# Reading a nanobody interface, one mutation at a time

The target is the prohead serine protease domain-containing protein from Bacteria.

Target sequence: MAGKNGDALGTVWGWASTEALDSQGDIISTGAVKEALGAYSRWRNVREMHEPRAIGVASHLSLMPKGLLVGADIYDKKCWDKIKRGIYKGFSVGGVVTSKRPRNFEGKTVDVITGMTIAEISVVDQPANPEAGFILVCERKE

Starting nanobody, numbered in order along the chain: DVQLQASGGGSVQAGGSLRLSCVASQNISKFFAFGWYRQVPGSQRERVALILPRGTFYAGSVEGRFTISRDNAKNSIYLQMNNLKPEDSAVYYCRAYSEDGYWGQGTQVTVSS

In silico complex, binder last:
């Protein structure tokens, strides 16, 4: 994409998934993400708040030791404004859990997701994964 | 946990060049991005250069004059500063990005007219 018209308003960077315990008591394993990533990478659709409305493209995806690194190009002006204003604070993975196992950890039962699909990655106001906040926000210069 | 050592500052006449270096205490491949920032007293730090997997980005005031680069084998990030102006005088800081941002200690650059 080379023209000025249709260029992204900017790019946000962060971890869309890590093996941190999320707010629902789940841990998404790196193995589950690795299995799901191939199919997702064909579409790279980015939504807002998990609504069925694409607002960007995951122009960069890499599975690193910490987790799934995402660079998301944002094309929707209202969404971009919410990111700049700090209303949207991070990423969230949306999809279907296909397998999980319970595990006792420090006196709690947690679910480890061992299989899943990724239907979309969203920008959200409150990421379930505490490590999924935006790390870098890069606005396109005019 | 991670230590960044910035060096290469100094005094130079306007139009001159300097090369800043930033050496990491750990393998820099674990970080996904690096930046150089500068600060004059009484102001907030300004991002002047950023290197990401998808490319490099520069503040408008330094574009065409400054170049950020990395050398993974030396665990180092560089800022080549050419055609320096008095307005470039500042303390320069390097920053590395993973789950959070890590700062180096600053190195002073002074450009005299």
């Amino acid at each position: 994409m080379a023209g000025k018209n249709g260029d992204a308003l900017g790019t946000v960077w962060g971890w869309a998934s890590t093996e941190a315990l999320d707010s629902q008591g789940d841990i998404i394993s790196t193995g589950a993400v690795k299995e799901a990533l191939g199919a997702y990478s064909r579409w790279r659709n980015v939504r807002e708040m998990h609504e069925p409305r694409a607002i960007g493209v995951a122009s960069h995806l890499s599975l690193m030791p910490k987790g799934l690194l995402v660079g998301a190009d944002i094309y929707d002006k209202k969404c971009w404004d919410k990111i700049k204003r700090g209303i949207y604070k991070g990423f969230s993975v949306g999809g279907v859990v296909t397998s999980k196992r319970p595990r006792n950890f420090e006196g709690k039962t947690v679910d480890v997701i061992t299989g899943m699909t990724i239907a979309e990655i969203s920008v959200v106001d409150q990421p379930a994964n505490p490590e999924a906040g935006f790390i870098l926000v890069c606005e396109r210069k005019e | 946990d991670v230590q960044l050592q910035a060096s290469g500052g100094g005094s130079v006449q306007a139009g001159g060049s300097l090369r800043l270096s930033c050496v990491a205490s750990q393998n820099i491949s674990k970080f996904f991005a690096f930046g150089w920032y500068r600060q004059v007293p009484g102001s907030q730090r300004e991002r002047v250069a950023l290197i990401l997997p998808r490319g490099t980005f520069y503040a408008g005031s330094v574009e065409g004059r400054f170049t950020i680069s990395r050398d993974n084998a030396k665990n180092s990030i560089y800022l080549q500063m050419n055609n320096l102006k008095p307005e470039d005088s500042a303390v320069y800081y390097c920053r590395a990005y993973s789950e959070d941002g890590y700062w180096g200690q600053g190195t002073q650059v002074t450009v005299s007219s």

Every structure and binding effect below is a computed estimate, not a measurement, and only experiments could confirm it.

## CDR1 and its border with CDR2

Q: Ser29 sits in the binder's CDR1 and only grazes the target's Met64. If we swap in the Ser29 to Leu variant, is the binder predicted to hold onto the target any differently?

A: Not really; the prediction is about the same, and the starting design remains the best design so far. Leu29 still only grazes Met64. Elsewhere, the binder's Phe32 loses Leu136, and its Arg54 loses Ser59 and His60. A greasy side chain probably gains little where it has so little target surface to cover.

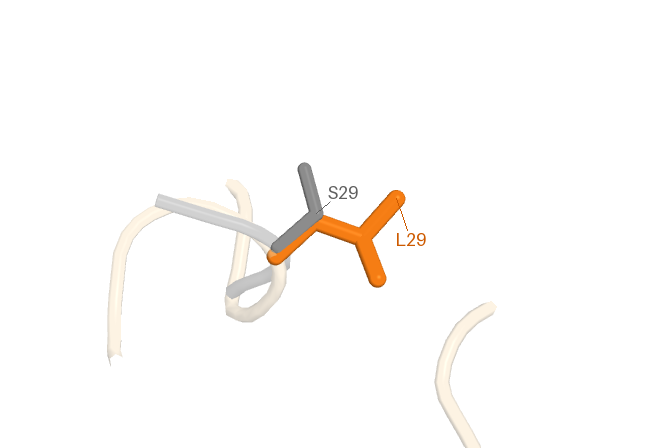
Close-up of Ser29 to Leu, with the old side chain in gray and the new one in orange; no target residue (these would be blue) is close enough to be drawn. In every panel, a dashed line is a polar contact in that particular model; the text counts only contacts that most of the models share.

Q: The next variant joins two mutations, Ala33 to Leu in CDR1 and Arg54 to Tyr in CDR2. Ala33 brushes the target's Leu136, while Arg54 lies against Trp13, Ser59 and His60. Would ordering it give a better binder than the best so far?

A: No, a far worse one is predicted. The model settles on no trustworthy pose, so there are no new contacts to read. Leu is bulkier than Ala and may crowd the interface, but the two mutations cannot be told apart here.

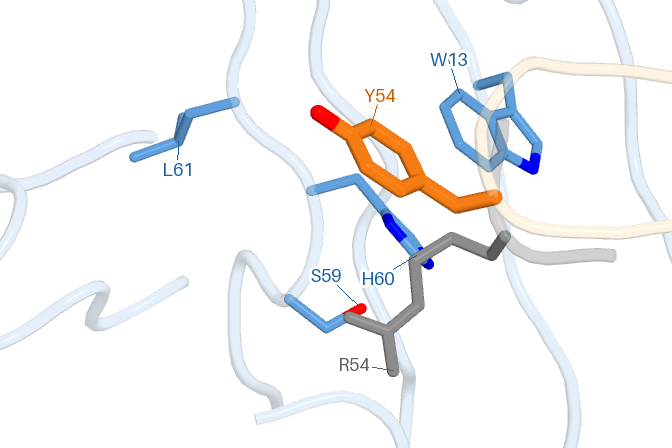
Close-up of Arg54 to Tyr, with the target's Trp13, Ser59, His60 and Leu61.

Q: Now take Phe32 to Trp in CDR1 with Pro53 to Asn in CDR2. Phe32 rests on the target's Trp13, Trp15, Leu69, Ile135 and Leu136; Pro53 touches Trp13 and His60. Is this variant expected to weaken or strengthen the association?

A: Weaken it, by a large margin. Trp32 keeps most of its contacts, trading Trp15 for Met64, but Asn53 has no steady contact. The binder's Glu99 gains Pro65 and a side-chain hydrogen bond to the backbone of Lys66, while Arg54 loses Ser59. Polar Asn may be a poor substitute for Pro beside Trp13, though the pair was tested together.

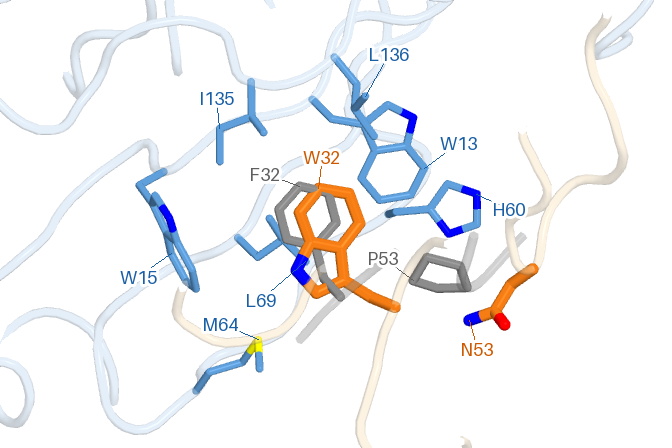
Close-up of Phe32 to Trp and Pro53 to Asn, with the target's Trp13, Trp15, His60, Met64, Leu69, Ile135 and Leu136.

## CDR2 and CDR3 together

Q: Three mutations arrive at once: Phe57 to Trp in CDR2, and Glu99 to Asp and Gly101 to Gln in CDR3. Phe57 and Gly101 have no steady contact, while Glu99 lies against the target's Lys66. Is this bad news for the predicted binding?

A: No, it's good news: the prediction improves, and all three mutations carry forward. Trp57 now rests on Lys141, Asp99 forms a salt bridge with Lys66, and Gln101 grazes Ile135. Leu52 loses Trp13 and Arg54 loses Ser59. The attraction between Asp99 and Lys66 may help, but the gain belongs to the trio.

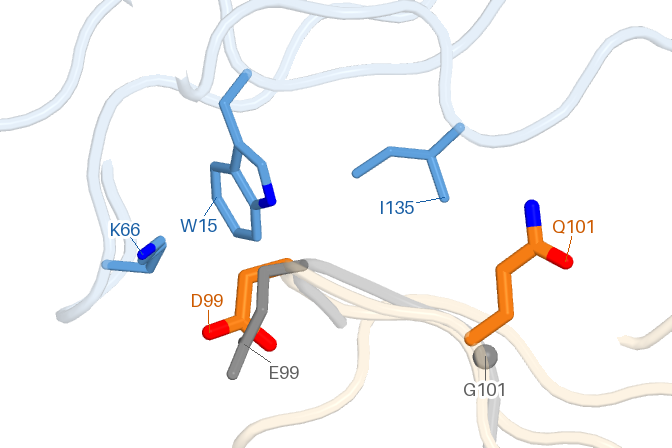
Close-up of Glu99 to Asp and Gly101 to Gln, with the target's Trp15, Lys66 and Ile135.

Q: The best design so far has Arg54 grazing the target's Met1, Ala2, Ser59 and His60, Trp57 resting on Lys141, and Ser98 making a backbone hydrogen bond to Trp15. If we swap in Arg54 to Asp, Trp57 to Tyr and Ser98 to Asp, should the binder hold on any differently?

A: Yes, it is predicted to lose some hold. Asp54 lies against Trp13, and Leu52 regains that residue too. But Tyr57 finds no steady contact, and Asp98 drops the hydrogen bond, merely grazing Trp15 and Ile135. A charge at position 98 may sit poorly beside those greasy residues, although the three mutations are not separated.

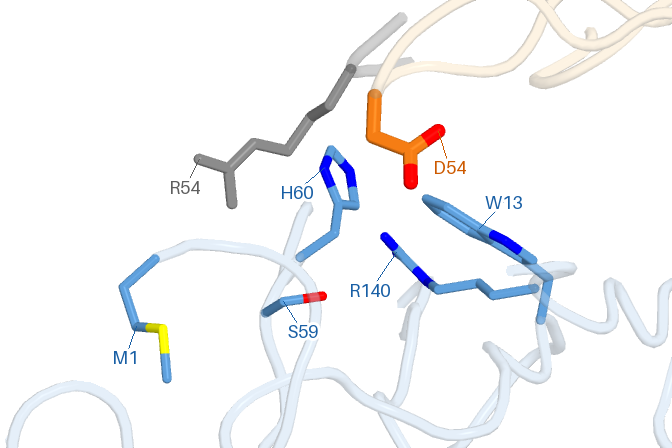
Close-up of Arg54 to Asp, with the target's Met1, Trp13, Ser59, His60 and Arg140.

## Across all three loops

Q: Consider Ser29 to Met and Ala33 to Tyr in CDR1 with Ser98 to Trp in CDR3. Ser29 grazes the target's Met64, Ala33 grazes Leu136, and Ser98 makes its backbone hydrogen bond to Trp15. Would this make a better binder than the best design so far?

A: No, a far worse one, according to the prediction, with no reliable pose to inspect. All three new side chains are larger than the old, so crowding is a plausible cause, but the culprit cannot be singled out.

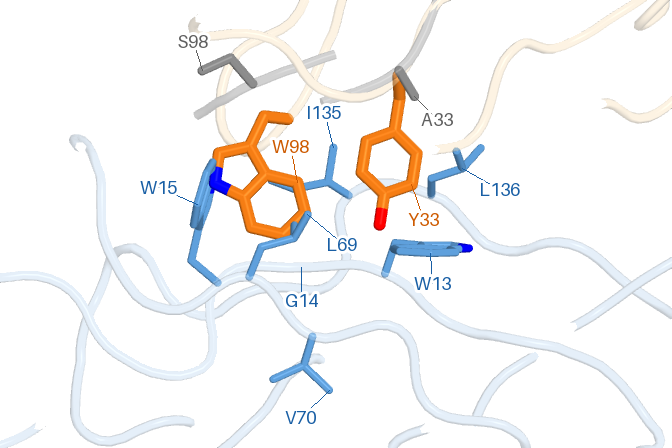
Close-up of Ser98 to Trp and Ala33 to Tyr, laid onto the earlier design's pose, with the target's Trp13, Gly14, Trp15, Leu69, Val70, Ile135 and Leu136.

Q: The next variant combines Lys30 to Gly in CDR1 with Leu52 to Tyr and Arg54 to Tyr in CDR2. Lys30 grazes the target's Met64; Leu52 grazes Trp13, Leu136 and Cys138; Arg54 grazes Met1, Ala2, Ser59 and His60. Does the model expect weaker or stronger association?

A: Much weaker, again without a dependable pose. Tyr is larger and more polar than Leu, so it may not fit the greasy surroundings of position 52. With three mutations together, that remains a guess.

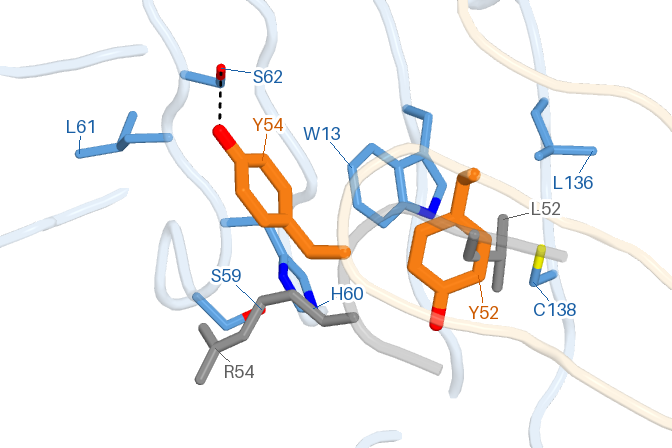
Close-up of Arg54 to Tyr and Leu52 to Tyr, with the target's Trp13, Ser59, His60, Leu61, Ser62, Leu136 and Cys138.

Q: In CDR1, Ser29 to Ile is paired with Phe32 to Asn. Ser29 only grazes the target's Met64, whereas Phe32 rests on Trp13, Leu69, Ile135 and Leu136. Is the pair bad news for the predicted binding?

A: Yes, very bad news, and the new pose cannot be trusted. Asn is smaller and polar, so it probably cannot replace an aromatic ring among greasy target residues. Ser29 to Ile came along too, so the blame is not proven.

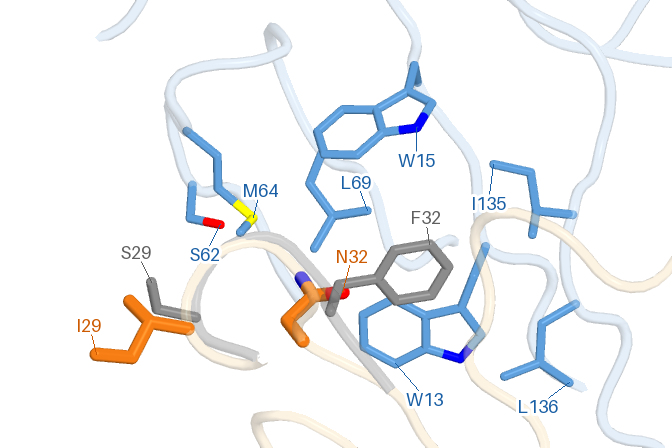
Close-up of Phe32 to Asn and Ser29 to Ile, laid onto the earlier design's pose, with the target's Trp13, Trp15, Ser62, Met64, Leu69, Ile135 and Leu136.

Q: Arg54 to Asp returns, now with Asp99 to Gly in CDR3. Arg54 grazes the target's Met1, Ala2, Ser59 and His60, and Asp99 has its salt bridge with Lys66. Should this variant hold the target any differently?

A: Not really; the prediction is about level, and the best design so far stands. Asp54 lies against Trp13, while Gly99 loses Lys66 and only grazes Trp15 and Ile135. Phe32 gains Met64 and Leu52 gains Trp13. These gains may offset the lost charge pairing.

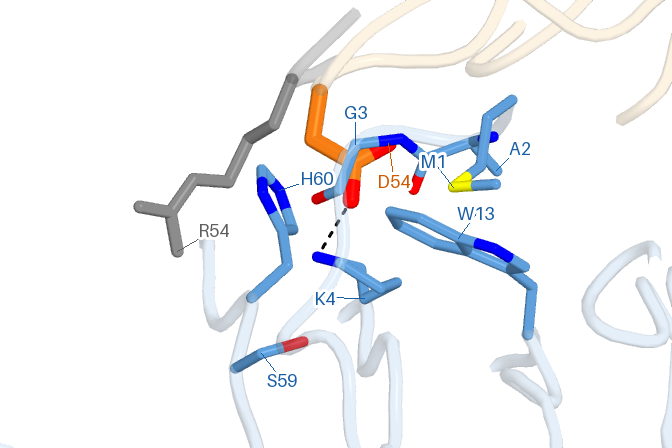
Close-up of Arg54 to Asp, with the target's Met1, Ala2, Gly3, Lys4, Trp13, Ser59 and His60.

Q: Here Pro53 to Lys in CDR2 joins Gln101 to Asn in CDR3. Pro53 touches the target's Trp13 and His60; Gln101 grazes Ile135. Would this be a better binder than the best design so far?

A: No, the prediction is far worse. Neither new residue has a steady contact. Leu52 gains Trp13, and Trp57 gains a side-chain hydrogen bond to the backbone of Glu139, but Tyr97 loses Ile135 and Asp99 loses its salt bridge. Charged Lys may suit the spot by Trp13 less well than compact Pro, though the mutations came as a pair.

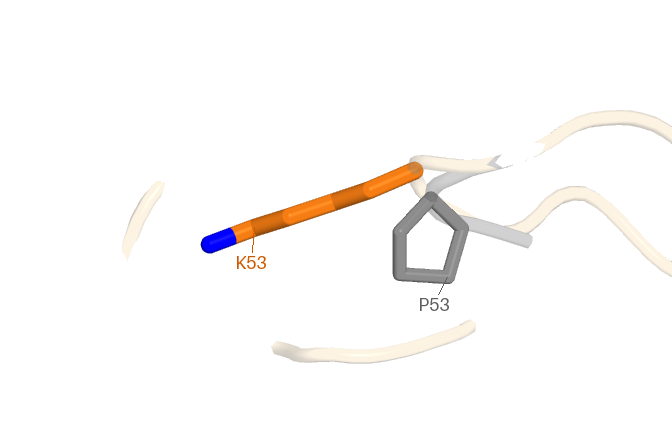
Close-up of Pro53 to Lys, with the old binder laid onto the new pose; no target residue is close enough to be drawn.

## The CDR3 tyrosine and the loops around it

Q: Tyr97 in CDR3 rests on the target's Ile135 and Leu136. Does Tyr97 to His, made alone, weaken or strengthen the predicted association?

A: It weakens it. His97 keeps Leu136 but loses Ile135. Asp99 gains a hydrogen bond to Trp15, yet ends up near the like-charged Glu131. The smaller His ring probably covers less of the greasy surface.

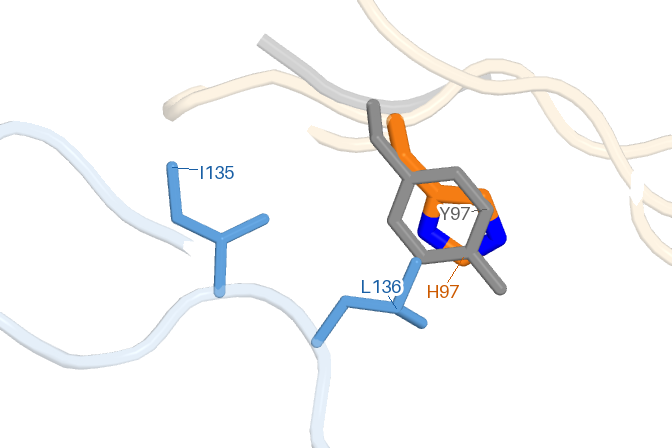
Close-up of Tyr97 to His, with the target's Ile135 and Leu136.

Q: Phe34 to Leu in CDR1 comes with Arg54 to Asp in CDR2. Phe34 has no steady target contact, and Arg54 still grazes Met1, Ala2, Ser59 and His60. Is this bad news for the predicted binding?

A: No, it's good news: the prediction improves, and both mutations carry forward. Asp54 lies against Lys4 and Trp13 and makes a backbone hydrogen bond to Lys4. Phe32 trades Trp13 for Met64, and Leu52 gains Trp13. Trp57 swaps Lys141 for a side-chain hydrogen bond to the backbone of Glu139, and Tyr58 loses its backbone bond to Lys141. Negative Asp probably suits positive Lys4 better than Arg does, but Leu34, still without contact, may also contribute.

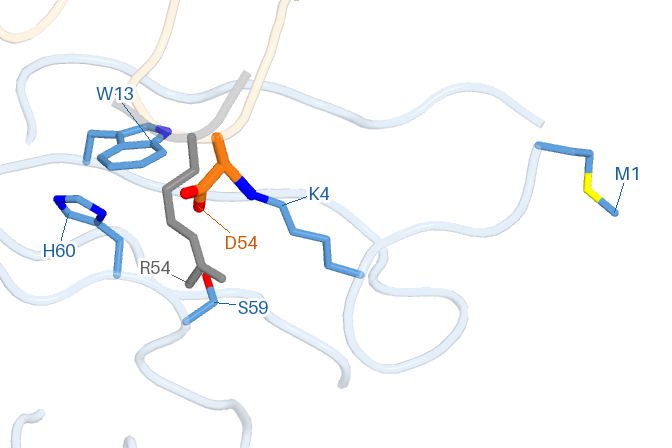
Close-up of Arg54 to Asp, with the target's Met1, Lys4, Trp13, Ser59 and His60.

Q: One variant changes all three loops: Phe32 to Ile, Trp57 to Tyr and Asp99 to Trp. Phe32 rests on the target's Met64, Leu69 and Ile135; Trp57 touches Cys138 and bonds to the backbone of Glu139; Asp99 lies against Lys66 and makes a backbone hydrogen bond to it. Is the binder expected to hold on any differently?

A: Yes, it is predicted to lose hold badly, with no pose worth trusting. Ile is greasy but smaller than Phe and may fill the site less well. The other two mutations could matter as much.

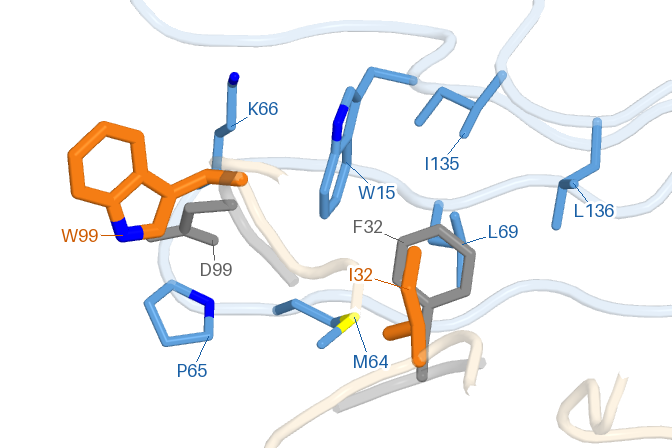
Close-up of Phe32 to Ile and Asp99 to Trp, laid onto the earlier design's pose, with the target's Trp15, Met64, Pro65, Lys66, Leu69, Ile135 and Leu136.

## CDR2 and CDR3 revisited

Q: Leu52 in CDR2 lies against the target's Trp13. Would Leu52 to Pro, on its own, give a better binder than the best design so far?

A: No, a worse one is predicted. Pro52 still touches Trp13, so the contacts do not explain the drop. Pro is rigid and may disturb the loop's shape.

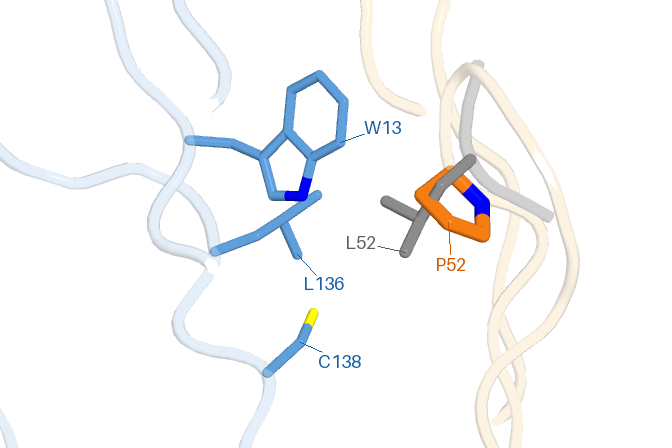
Close-up of Leu52 to Pro, with the target's Trp13, Leu136 and Cys138.

Q: Ser98 in CDR3 now merely grazes the target's Trp15. Does Ser98 to Gly, the only mutation here, weaken or strengthen the predicted association?

A: It strengthens it, and Gly98 carries forward. Gly98 grazes Trp15 just as Ser did, so the contacts offer no explanation. Perhaps the smaller, more flexible residue lets the loop settle more easily.

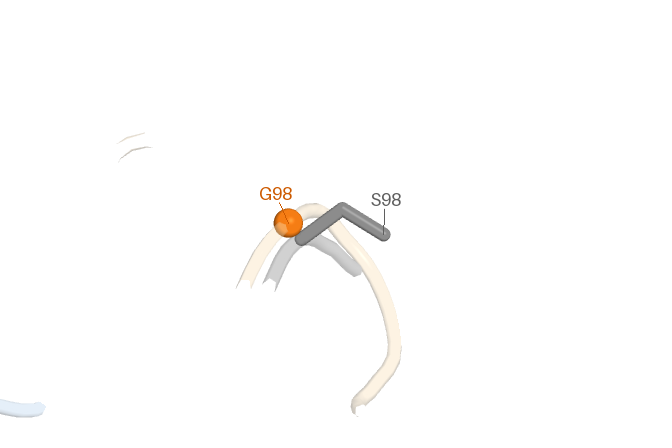
Close-up of Ser98 to Gly; no target residue is close enough to be drawn.

Q: Pro53 to Phe, Asp54 to Gly and Trp57 to Tyr all fall in CDR2. Pro53 touches the target's Trp13 and His60. Asp54 has a salt bridge with Lys4 and touches Trp13, though it sits near like-charged Asp73. Trp57 bonds through its side chain to the backbone of Glu139. Is the trio bad news for the predicted binding?

A: Yes, it's bad news: the prediction is worse. Phe53 adds Leu69 to its contacts and Tyr57 rests on Met1, but Gly54 has no steady contact and Tyr97 loses Ile135. Gly has no charge to pair with Lys4, which may outweigh the added greasy contact, though the trio leaves this open.

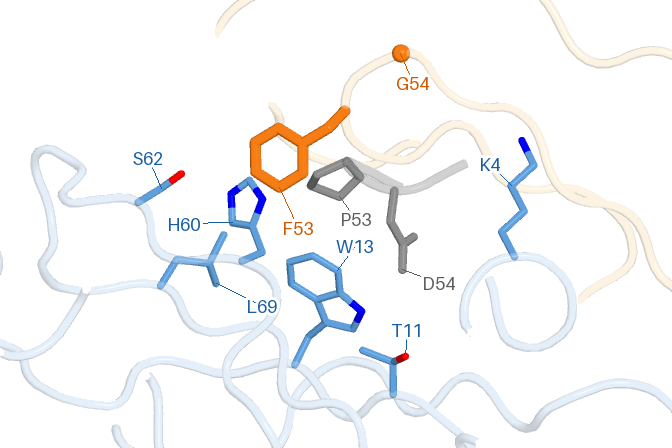
Close-up of Pro53 to Phe and Asp54 to Gly, with the target's Lys4, Thr11, Trp13, His60, Ser62 and Leu69.

## The final design and what this target wants

The best design overall is the one carrying Leu34, Asp54, Trp57, Gly98, Asp99 and Gln101, and it is predicted to bind far better than the start.

Final nanobody: DVQLQASGGGSVQAGGSLRLSCVASQNISKFFALGWYRQVPGSQRERVALILPDGTWYAGSVEGRFTISRDNAKNSIYLQMNNLKPEDSAVYYCRAYGDDQYWGQGTQVTVSS

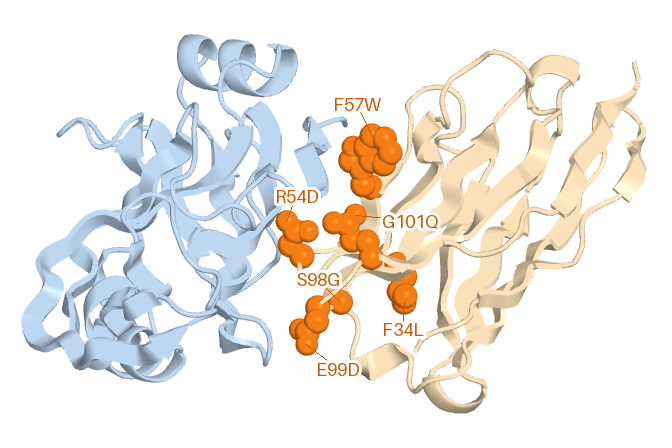
The whole final complex, with the target in pale blue, the binder in pale orange and the side chains that differ from the start as orange spheres.

The predictions favor a greasy, partly aromatic center on the binder. Keep Phe32 against Met64, Leu69 and Ile135: Trp, Asn and Ile all appeared in far worse variants, though always with company. Keep Tyr97 on Ile135 and Leu136; His alone was worse. Leu52 suits Trp13, and Pro there was worse by itself. Compact Pro53 also looks worth keeping, since Asn, Lys and Phe all came in losing combinations.

Around that center, charge appears useful. Asp54 can pair with Lys4, and Asp99 with Lys66, although Asp99 to Gly alongside Arg54 to Asp made little difference. Trp57 arrived in an improving group, and every group that changed it to Tyr did worse.

Avoid bulk at Ala33, where Leu and Tyr both appeared in far worse variants, and at position 98, where Gly alone helped. Expect little from filling position 29 with Leu. Above all, judge a mutation by more than its contacts: Leu52 to Pro and Ser98 to Gly each shifted the prediction while the contacts at that position stayed the same.